The binder covered a largely hydrophobic stretch of β-strands and flanking helices on its target, the peptidase S9 prolyl oligopeptidase catalytic domain-containing protein of Kyrpidia tusciae. All structures and binding effects described here were computed from modelled interfaces, not measured.

Target sequence: MRWRARDNRSVEEPVLPLVKALHEQGVASLLFDFRNSGESEKDITSIGQFEKGDLLSAIDYAKSLGYKQIGLIGFSMGAATALMAAPEVNHLRFLVADSPFADLESYLRDHLSIWSGLPNFPFTPLIMGEIPLVTGVDPSNVKPIEAIKQVRDLPVLLIHAVNDDKIPSVNSVRLKETSGSAKTELWMTPGDRHLGSYLQDPHEYVKKVTDFAVSHF

Starting minibinder, 66 residues: MVILIFFDGKGKSFTYKEKDEIIPIPFDVSKFKAKRFTVVYFDKKGEIRLAEFERIDGEVKLIKVS

Predicted structure:
Amino acid sequence: MRWRARDNRSVEEPVLPLVKALHEQGVASLLFDFRNSGESEKDITSIGQFEKGDLLSAIDYAKSLGYKQIGLIGFSMGAATALMAAPEVNHLRFLVADSPFADLESYLRDHLSIWSGLPNFPFTPLIMGEIPLVTGVDPSNVKPIEAIKQVRDLPVLLIHAVNDDKIPSVNSVRLKETSGSAKTELWMTPGDRHLGSYLQDPHEYVKKVTDFAVSHF
Amino acid sequence: MVILIFFDGKGKSFTYKEKDEIIPIPFDVSKFKAKRFTVVYFDKKGEIRLAEFERIDGEVKLIKVS
Repeated sequence: MRWRARDNRSVEEPVLPLVKALHEQGVASLLFDFRNSGESEKDITSIGQFEKGDLLSAIDYAKSLGYKQIGLIGFSMGAATALMAAPEVNHLRFLVADSPFADLESYLRDHLSIWSGLPNFPFTPLIMGEIPLVTGVDPSNVKPIEAIKQVRDLPVLLIHAVNDDKIPSVNSVRLKETSGSAKTELWMTPGDRHLGSYLQDPHEYVKKVTDFAVSHF
Repeated sequence: MVILIFFDGKGKSFTYKEKDEIIPIPFDVSKFKAKRFTVVYFDKKGEIRLAEFERIDGEVKLIKVS
């Protein structure tokens, strides 16, 4: 993984240790990093990089190559995308979602003024109207909370830092409470950073995620 | 924003080749439709490597290996 020089590094740090740990246990992995090549990691600019359709196409392609046991691990927007895809994937073995939002539209409405520094009226409605034109994604159609209702018998591990400073951890609590799968687990960790659960105890994080994945293949 | 897809290792292995760089990866990257993506692979010595790809003019090009 190429690490970019940014203040928000949580997503990039767990990926290589996770891939290495899984490889040592005989599990192959495929990493998708759909982010723009620019210097910005603003949530708005990256929304279109993790479309459900692209993920579903990659899964279907992997199955055509003979990979029969497939699980997903997603982070932030990638976690939300994985949750949205899960009801449409036949025989998915597990899903790990670290720091997801539950509903993109409400998340953006609650946070755009804070991020932009502009008053909610009139700017939040204007920005919300522009998002589909810029990203190709309508936030009103990005509802992990509705998708997780349709999930059955799927082991799901939700991970969230209690004081996540970007996506409040209540989002994972709502997802846990709403899930249609009785095999959904929520692991709340200490921490005050977005995607900060790995940073609290890297060894415990890697072991817990890897054990969860391997136990459900 | 990264989504990892884990396979049980029973699928085919593919080799991507460009400018004498040989990258042993689990699928044909030319068939993946994303605009930009990074593939993790293990080199001849078993070390983790990253291959960055971008679709330019409908063709998948290797941008960087690290």

At the start, the binder's first strand lay between two target strands, its backbone hydrogen bonding to A28, L30 and F32 of one and G71, I73 and F75 of the other. A binder loop rested against the helix bearing target Y61, and the binder's fourth strand reached target V19 and H23.

In round 1, our model estimated that I5N/F7A boosted binding. Binder I5 had packed against target L30, F32, L55 and L72, and binder F7 against target A28 and Y67. The pose now shifted, with the first strand slipping by one residue. Binder N5 lay against target G71, I73 and F94, hydrogen bonding to the G71 backbone through both its main chain and its side chain, while binder A7 paired with target Q69. The new register may explain why losing two large hydrophobic groups helped, though neither swap was tested alone. This variant became the current lead.

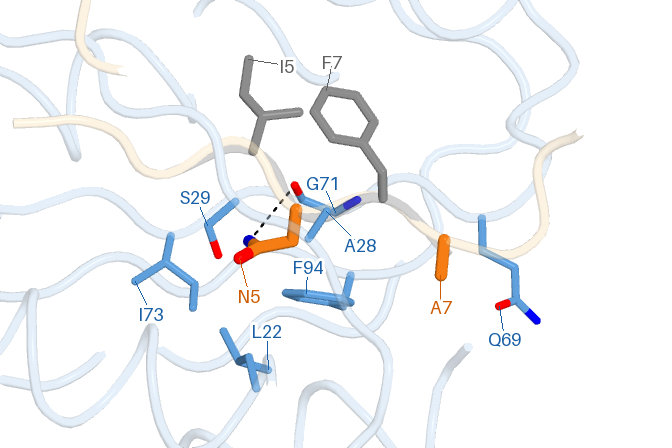
The I5N/F7A swaps are shown near target Q69, G71, I73 and F94, with old side chains gray, new ones orange and target residues blue. Only one of the repeated predictions is pictured each time, with dashes for its possible hydrogen bonds; the text goes by what most predictions agree on, which may be fewer bonds.

In round 2, the K31Q/T38I variant's engagement with the target was predicted to intensify. Binder position 31 still touched target Y61, and binder position 38 kept its backbone bond and packing with target L31. Isoleucine may suit that leucine better than polar threonine did, but the unchanged contacts left the cause open. Both swaps were carried forward.

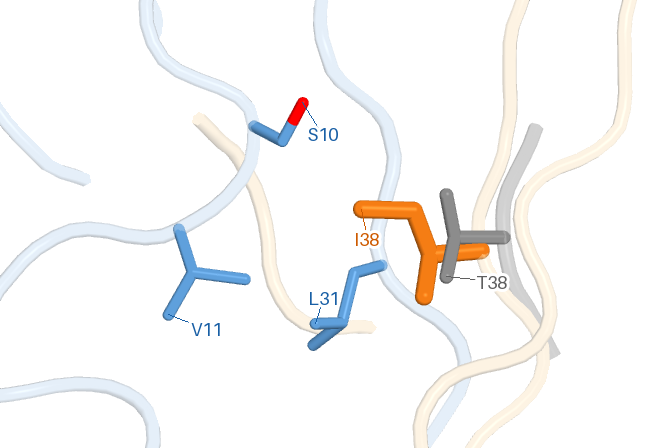
The T38I swap is shown with target S10, V11 and L31.

In round 3, A7N/L50W rendered the modelled binder less sticky than the current lead. Binder A7 had paired with target Q69 and touched target F217, whereas asparagine only grazed Q69. Binder W50 met target L16, as leucine had. A loosened end of the first strand may have been the cost, and the pair was dropped.

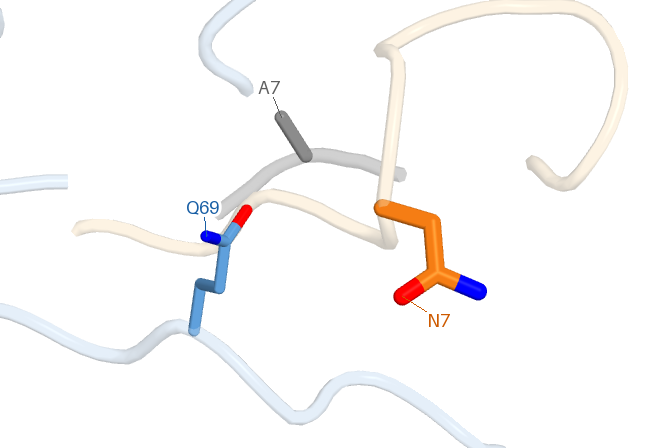
The A7N swap is shown beside target Q69, with the old binder laid onto the new pose.

For V40K/L50K in round 4, our model estimated sharply diminished binding. Binder V40 had nestled against target V19, S29 and L31, and binder L50 against target L16. The variant could not be placed reliably, plausibly because this greasy patch offered little to compensate two positive charges. The current lead stood.

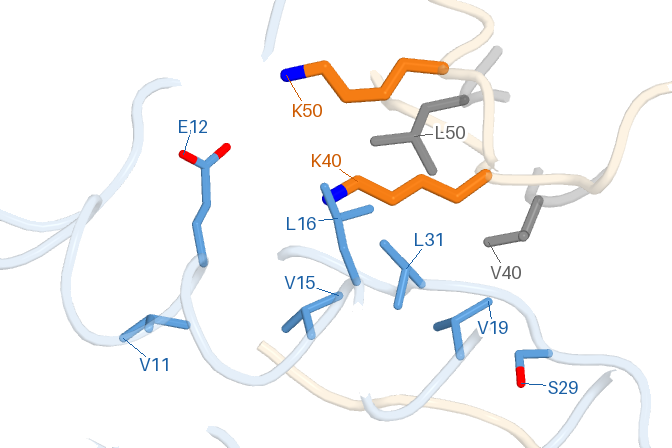
The V40K/L50K swaps are shown with target L16, V19, S29 and L31.

In round 5, the V39P/F42P variant's predicted engagement grew stronger. Binder V39 had scarcely reached target L30, but proline packed against it, and binder P42 retained the phenylalanine's contact with target H23. Nearby, binder R36 gained a salt bridge to target D33, and binder F37 reached target L30. Proline often disrupts strands because it lacks a backbone NH, yet here its rigidity may have helped seat the segment. Both swaps joined the current lead.

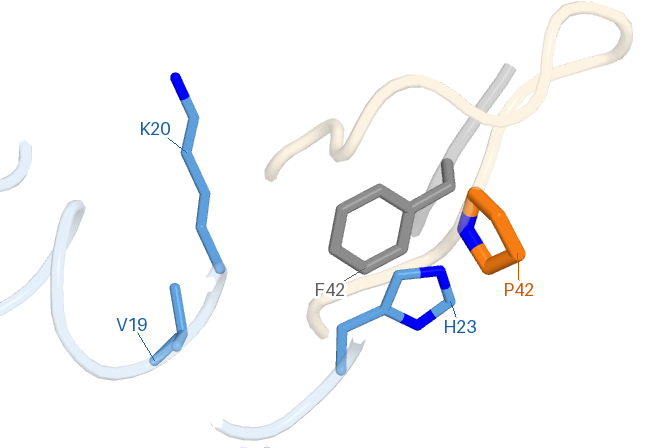
The F42P swap is shown with target V19, K20 and H23.

In round 6, V2I/I3Q made the binder far less sticky in the prediction. Binder I2 added a contact with target T81. Binder I3 had sat among target V15, V19, L31, I73 and F75; glutamine lost both valines and the phenylalanine and hydrogen bonded to target S29. The side chain of binder N5 also left target G71 for S29. These new polar bonds apparently could not repay the lost packing, and neither swap was kept.

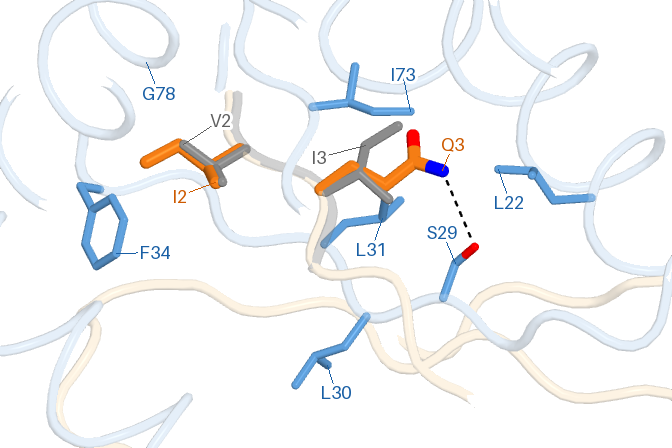
The V2I/I3Q swaps are shown with target S29, L31, F34, I73 and G78.

In round 7, our model estimated that V2I/A7K diminished binding. Binder I2 again reached target T81, while binder K7 kept the backbone bond to target Q69 but lost alanine's packing against it. The pair was discarded, although its milder penalty hinted that I3Q had done much of the previous round's damage.

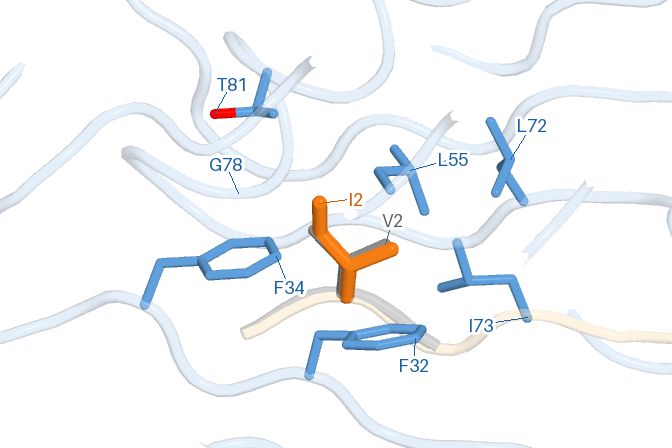
The V2I swap is shown with target F34, L55, G78 and T81.

In round 8, the F6Y/D8Q variant's engagement was predicted to fade severely. Binder F6 had fitted against target A28, S29 and Y67, and binder D8 against target Q69. Tyrosine's hydroxyl may have been hard to accommodate, but no dependable pose emerged to show this. The current lead was retained.

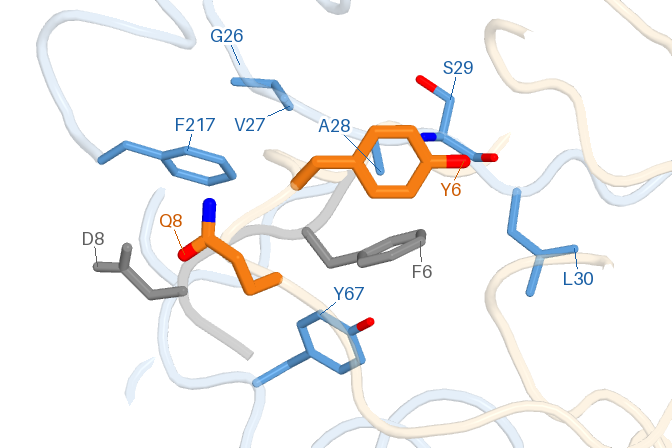
The F6Y/D8Q variant is laid onto the earlier design's pose near target A28, S29 and Y67.

In round 9, N5Q/F27Y left the modelled binder much less sticky. The longer amide of binder Q5 bonded to target S29 in place of the target G71 backbone. Binder F27 had touched target Y61, A62, L65 and Y67; tyrosine kept only Y61 of these, while reaching target L30 and the S29 backbone. Either rearrangement could have been costly, and both swaps were set aside.

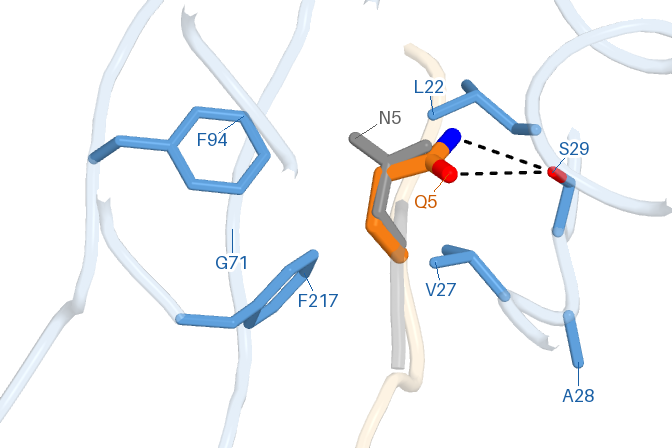
The N5Q swap is shown with target V27, S29, G71 and F94.

For I3Q/V40A in round 10, our model estimated a large loss of binding. Binder Q3 again traded hydrophobic contacts for a bond to target S29, and binder N5 again lost its side-chain bond to target G71. Binder A40 fell short of target V19 and L31, which valine had reached. Both swaps thus withdrew from target V19, probably leaving it poorly covered, and neither was adopted.

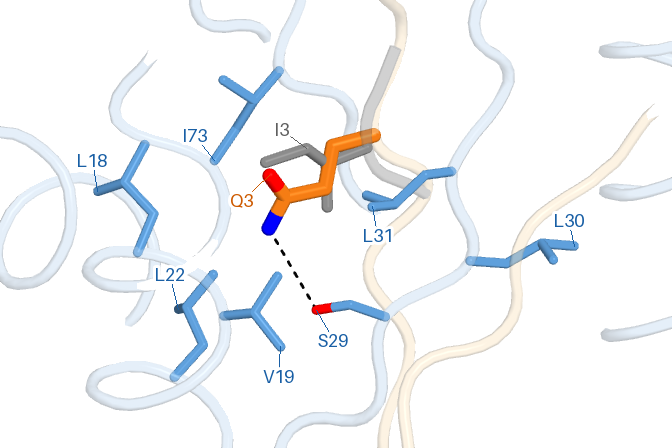
The I3Q swap is shown with target V19, S29, L31 and I73.

In round 11, the P26D/V40A variant's computed engagement faded. Binder position 26 only brushed target L65 and Y67 with either side chain, whereas binder A40 again gave up target V19 and L31. That lost packing seemed the likelier cause, though removing proline could also have loosened the loop. The current lead was unchanged.

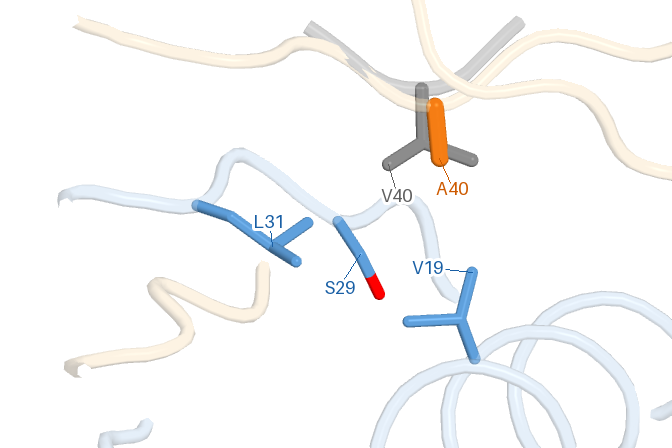
The V40A swap is shown with target V19, S29 and L31.

In round 12, I3Q/D8M was predicted to render the binder far less sticky. The swaps replaced the isoleucine facing target V15, V19 and F75 and the aspartate beside target Q69, and the variant, which had no trustworthy pose, was dropped. I3Q had now fared very poorly with three different partners, suggesting that its site needed a nonpolar side chain.

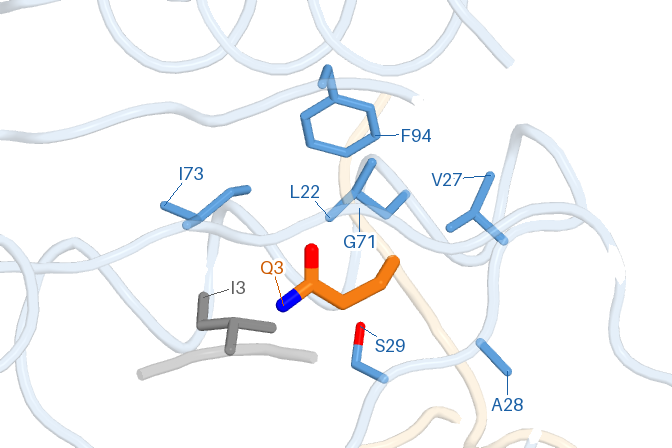
The I3Q swap is shown near target S29, G71 and I73, with the variant laid onto the earlier design's pose.

In round 13, our model estimated that L4I/Q31K greatly diminished binding. Binder I4 kept leucine's contacts with target L30, F32, I59 and L72 and added L55, while the restored binder K31 still touched target Y61. Elsewhere, binder A7 and F37 lost packing against target Q69 and L30, respectively. Such modest changes did not explain so large a drop. Neither swap was retained.

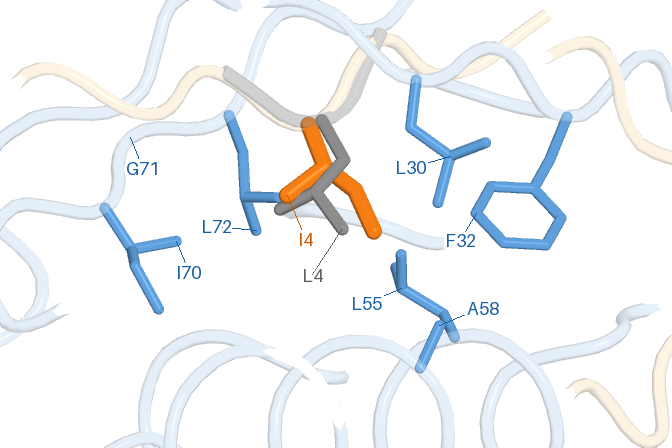
The L4I swap is shown with target L30, F32, L55 and L72.

In round 14, the N5L/A34S variant's expected engagement fell steeply. Binder L5 gained contacts with target L22, V27 and S29, but could not make asparagine's side-chain bond to target G71. Binder S34 stayed against target F32 and added D54. As with N5Q, the missing hydrogen bond may have outweighed extra packing. The current lead stayed in place.

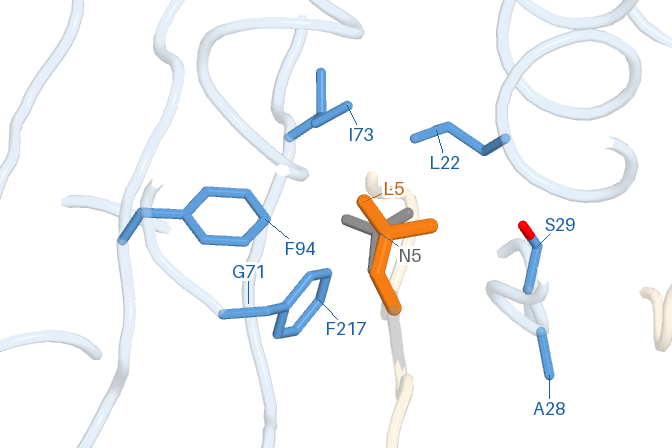
The N5L swap is shown with target L22, S29, G71, I73 and F94.

In round 15, F6Y/A34E made the modelled binder much less sticky. The swaps added a hydroxyl to the ring beside target A28 and Y67, and a charge where alanine had touched target F32. No reliable pose was found, and the pair was discarded. The resemblance to round 8 cast suspicion on F6Y without isolating it.

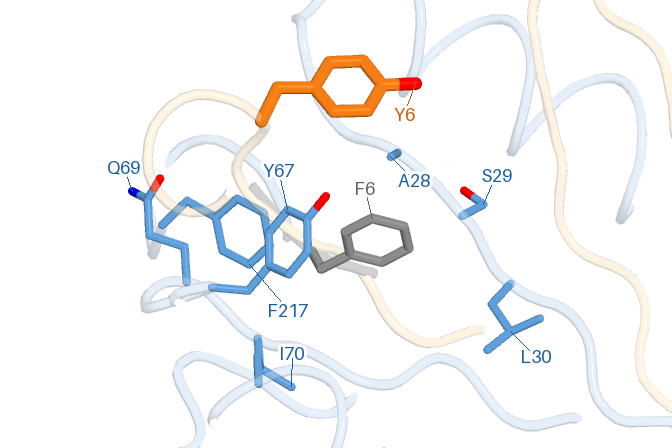
The F6Y swap is shown near target A28, S29 and Y67, with the variant laid onto the earlier design's pose.

The best design overall was the one from round 5, carrying I5N/F7A/K31Q/T38I/V39P/F42P. It was predicted to bind far better than the starting design, through a confidently modelled interface.

Final sequence: MVILNFADGKGKSFTYKEKDEIIPIPFDVSQFKAKRFIPVYPDKKGEIRLAEFERIDGEVKLIKVS

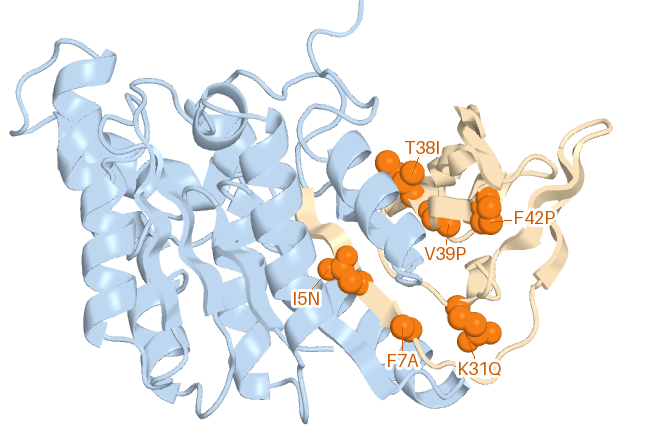
The whole final complex is shown with the target pale blue, the binder pale orange and side chains that differ from the start as orange spheres.

For this target, the predictions favored a first strand paired with target strands on both edges. Along that binder strand, they favored valine at 2, hydrophobic isoleucine at 3, leucine at 4, an asparagine at 5 able to bond to the target G71 backbone, phenylalanine at 6 and a small residue at 7. Binder F27 and F32 covered the helix around target Y61. On the fourth strand, the preferred combination was binder R36 facing target D33, aliphatic binder I38 and V40 over target L31, and prolines at binder positions 39 and 42.

Because the swaps came in pairs, the case against any single one remained an inference. The predictions disfavored binders with glutamine at 3, isoleucine at 4, glutamine or leucine at 5, tyrosine at 6, larger polar residues at 7, or a shortened or charged side chain at 40. Added contacts alone did not ensure better predicted binding; the favored design kept the hydrophobic patches covered and its strand hydrogen bonds intact.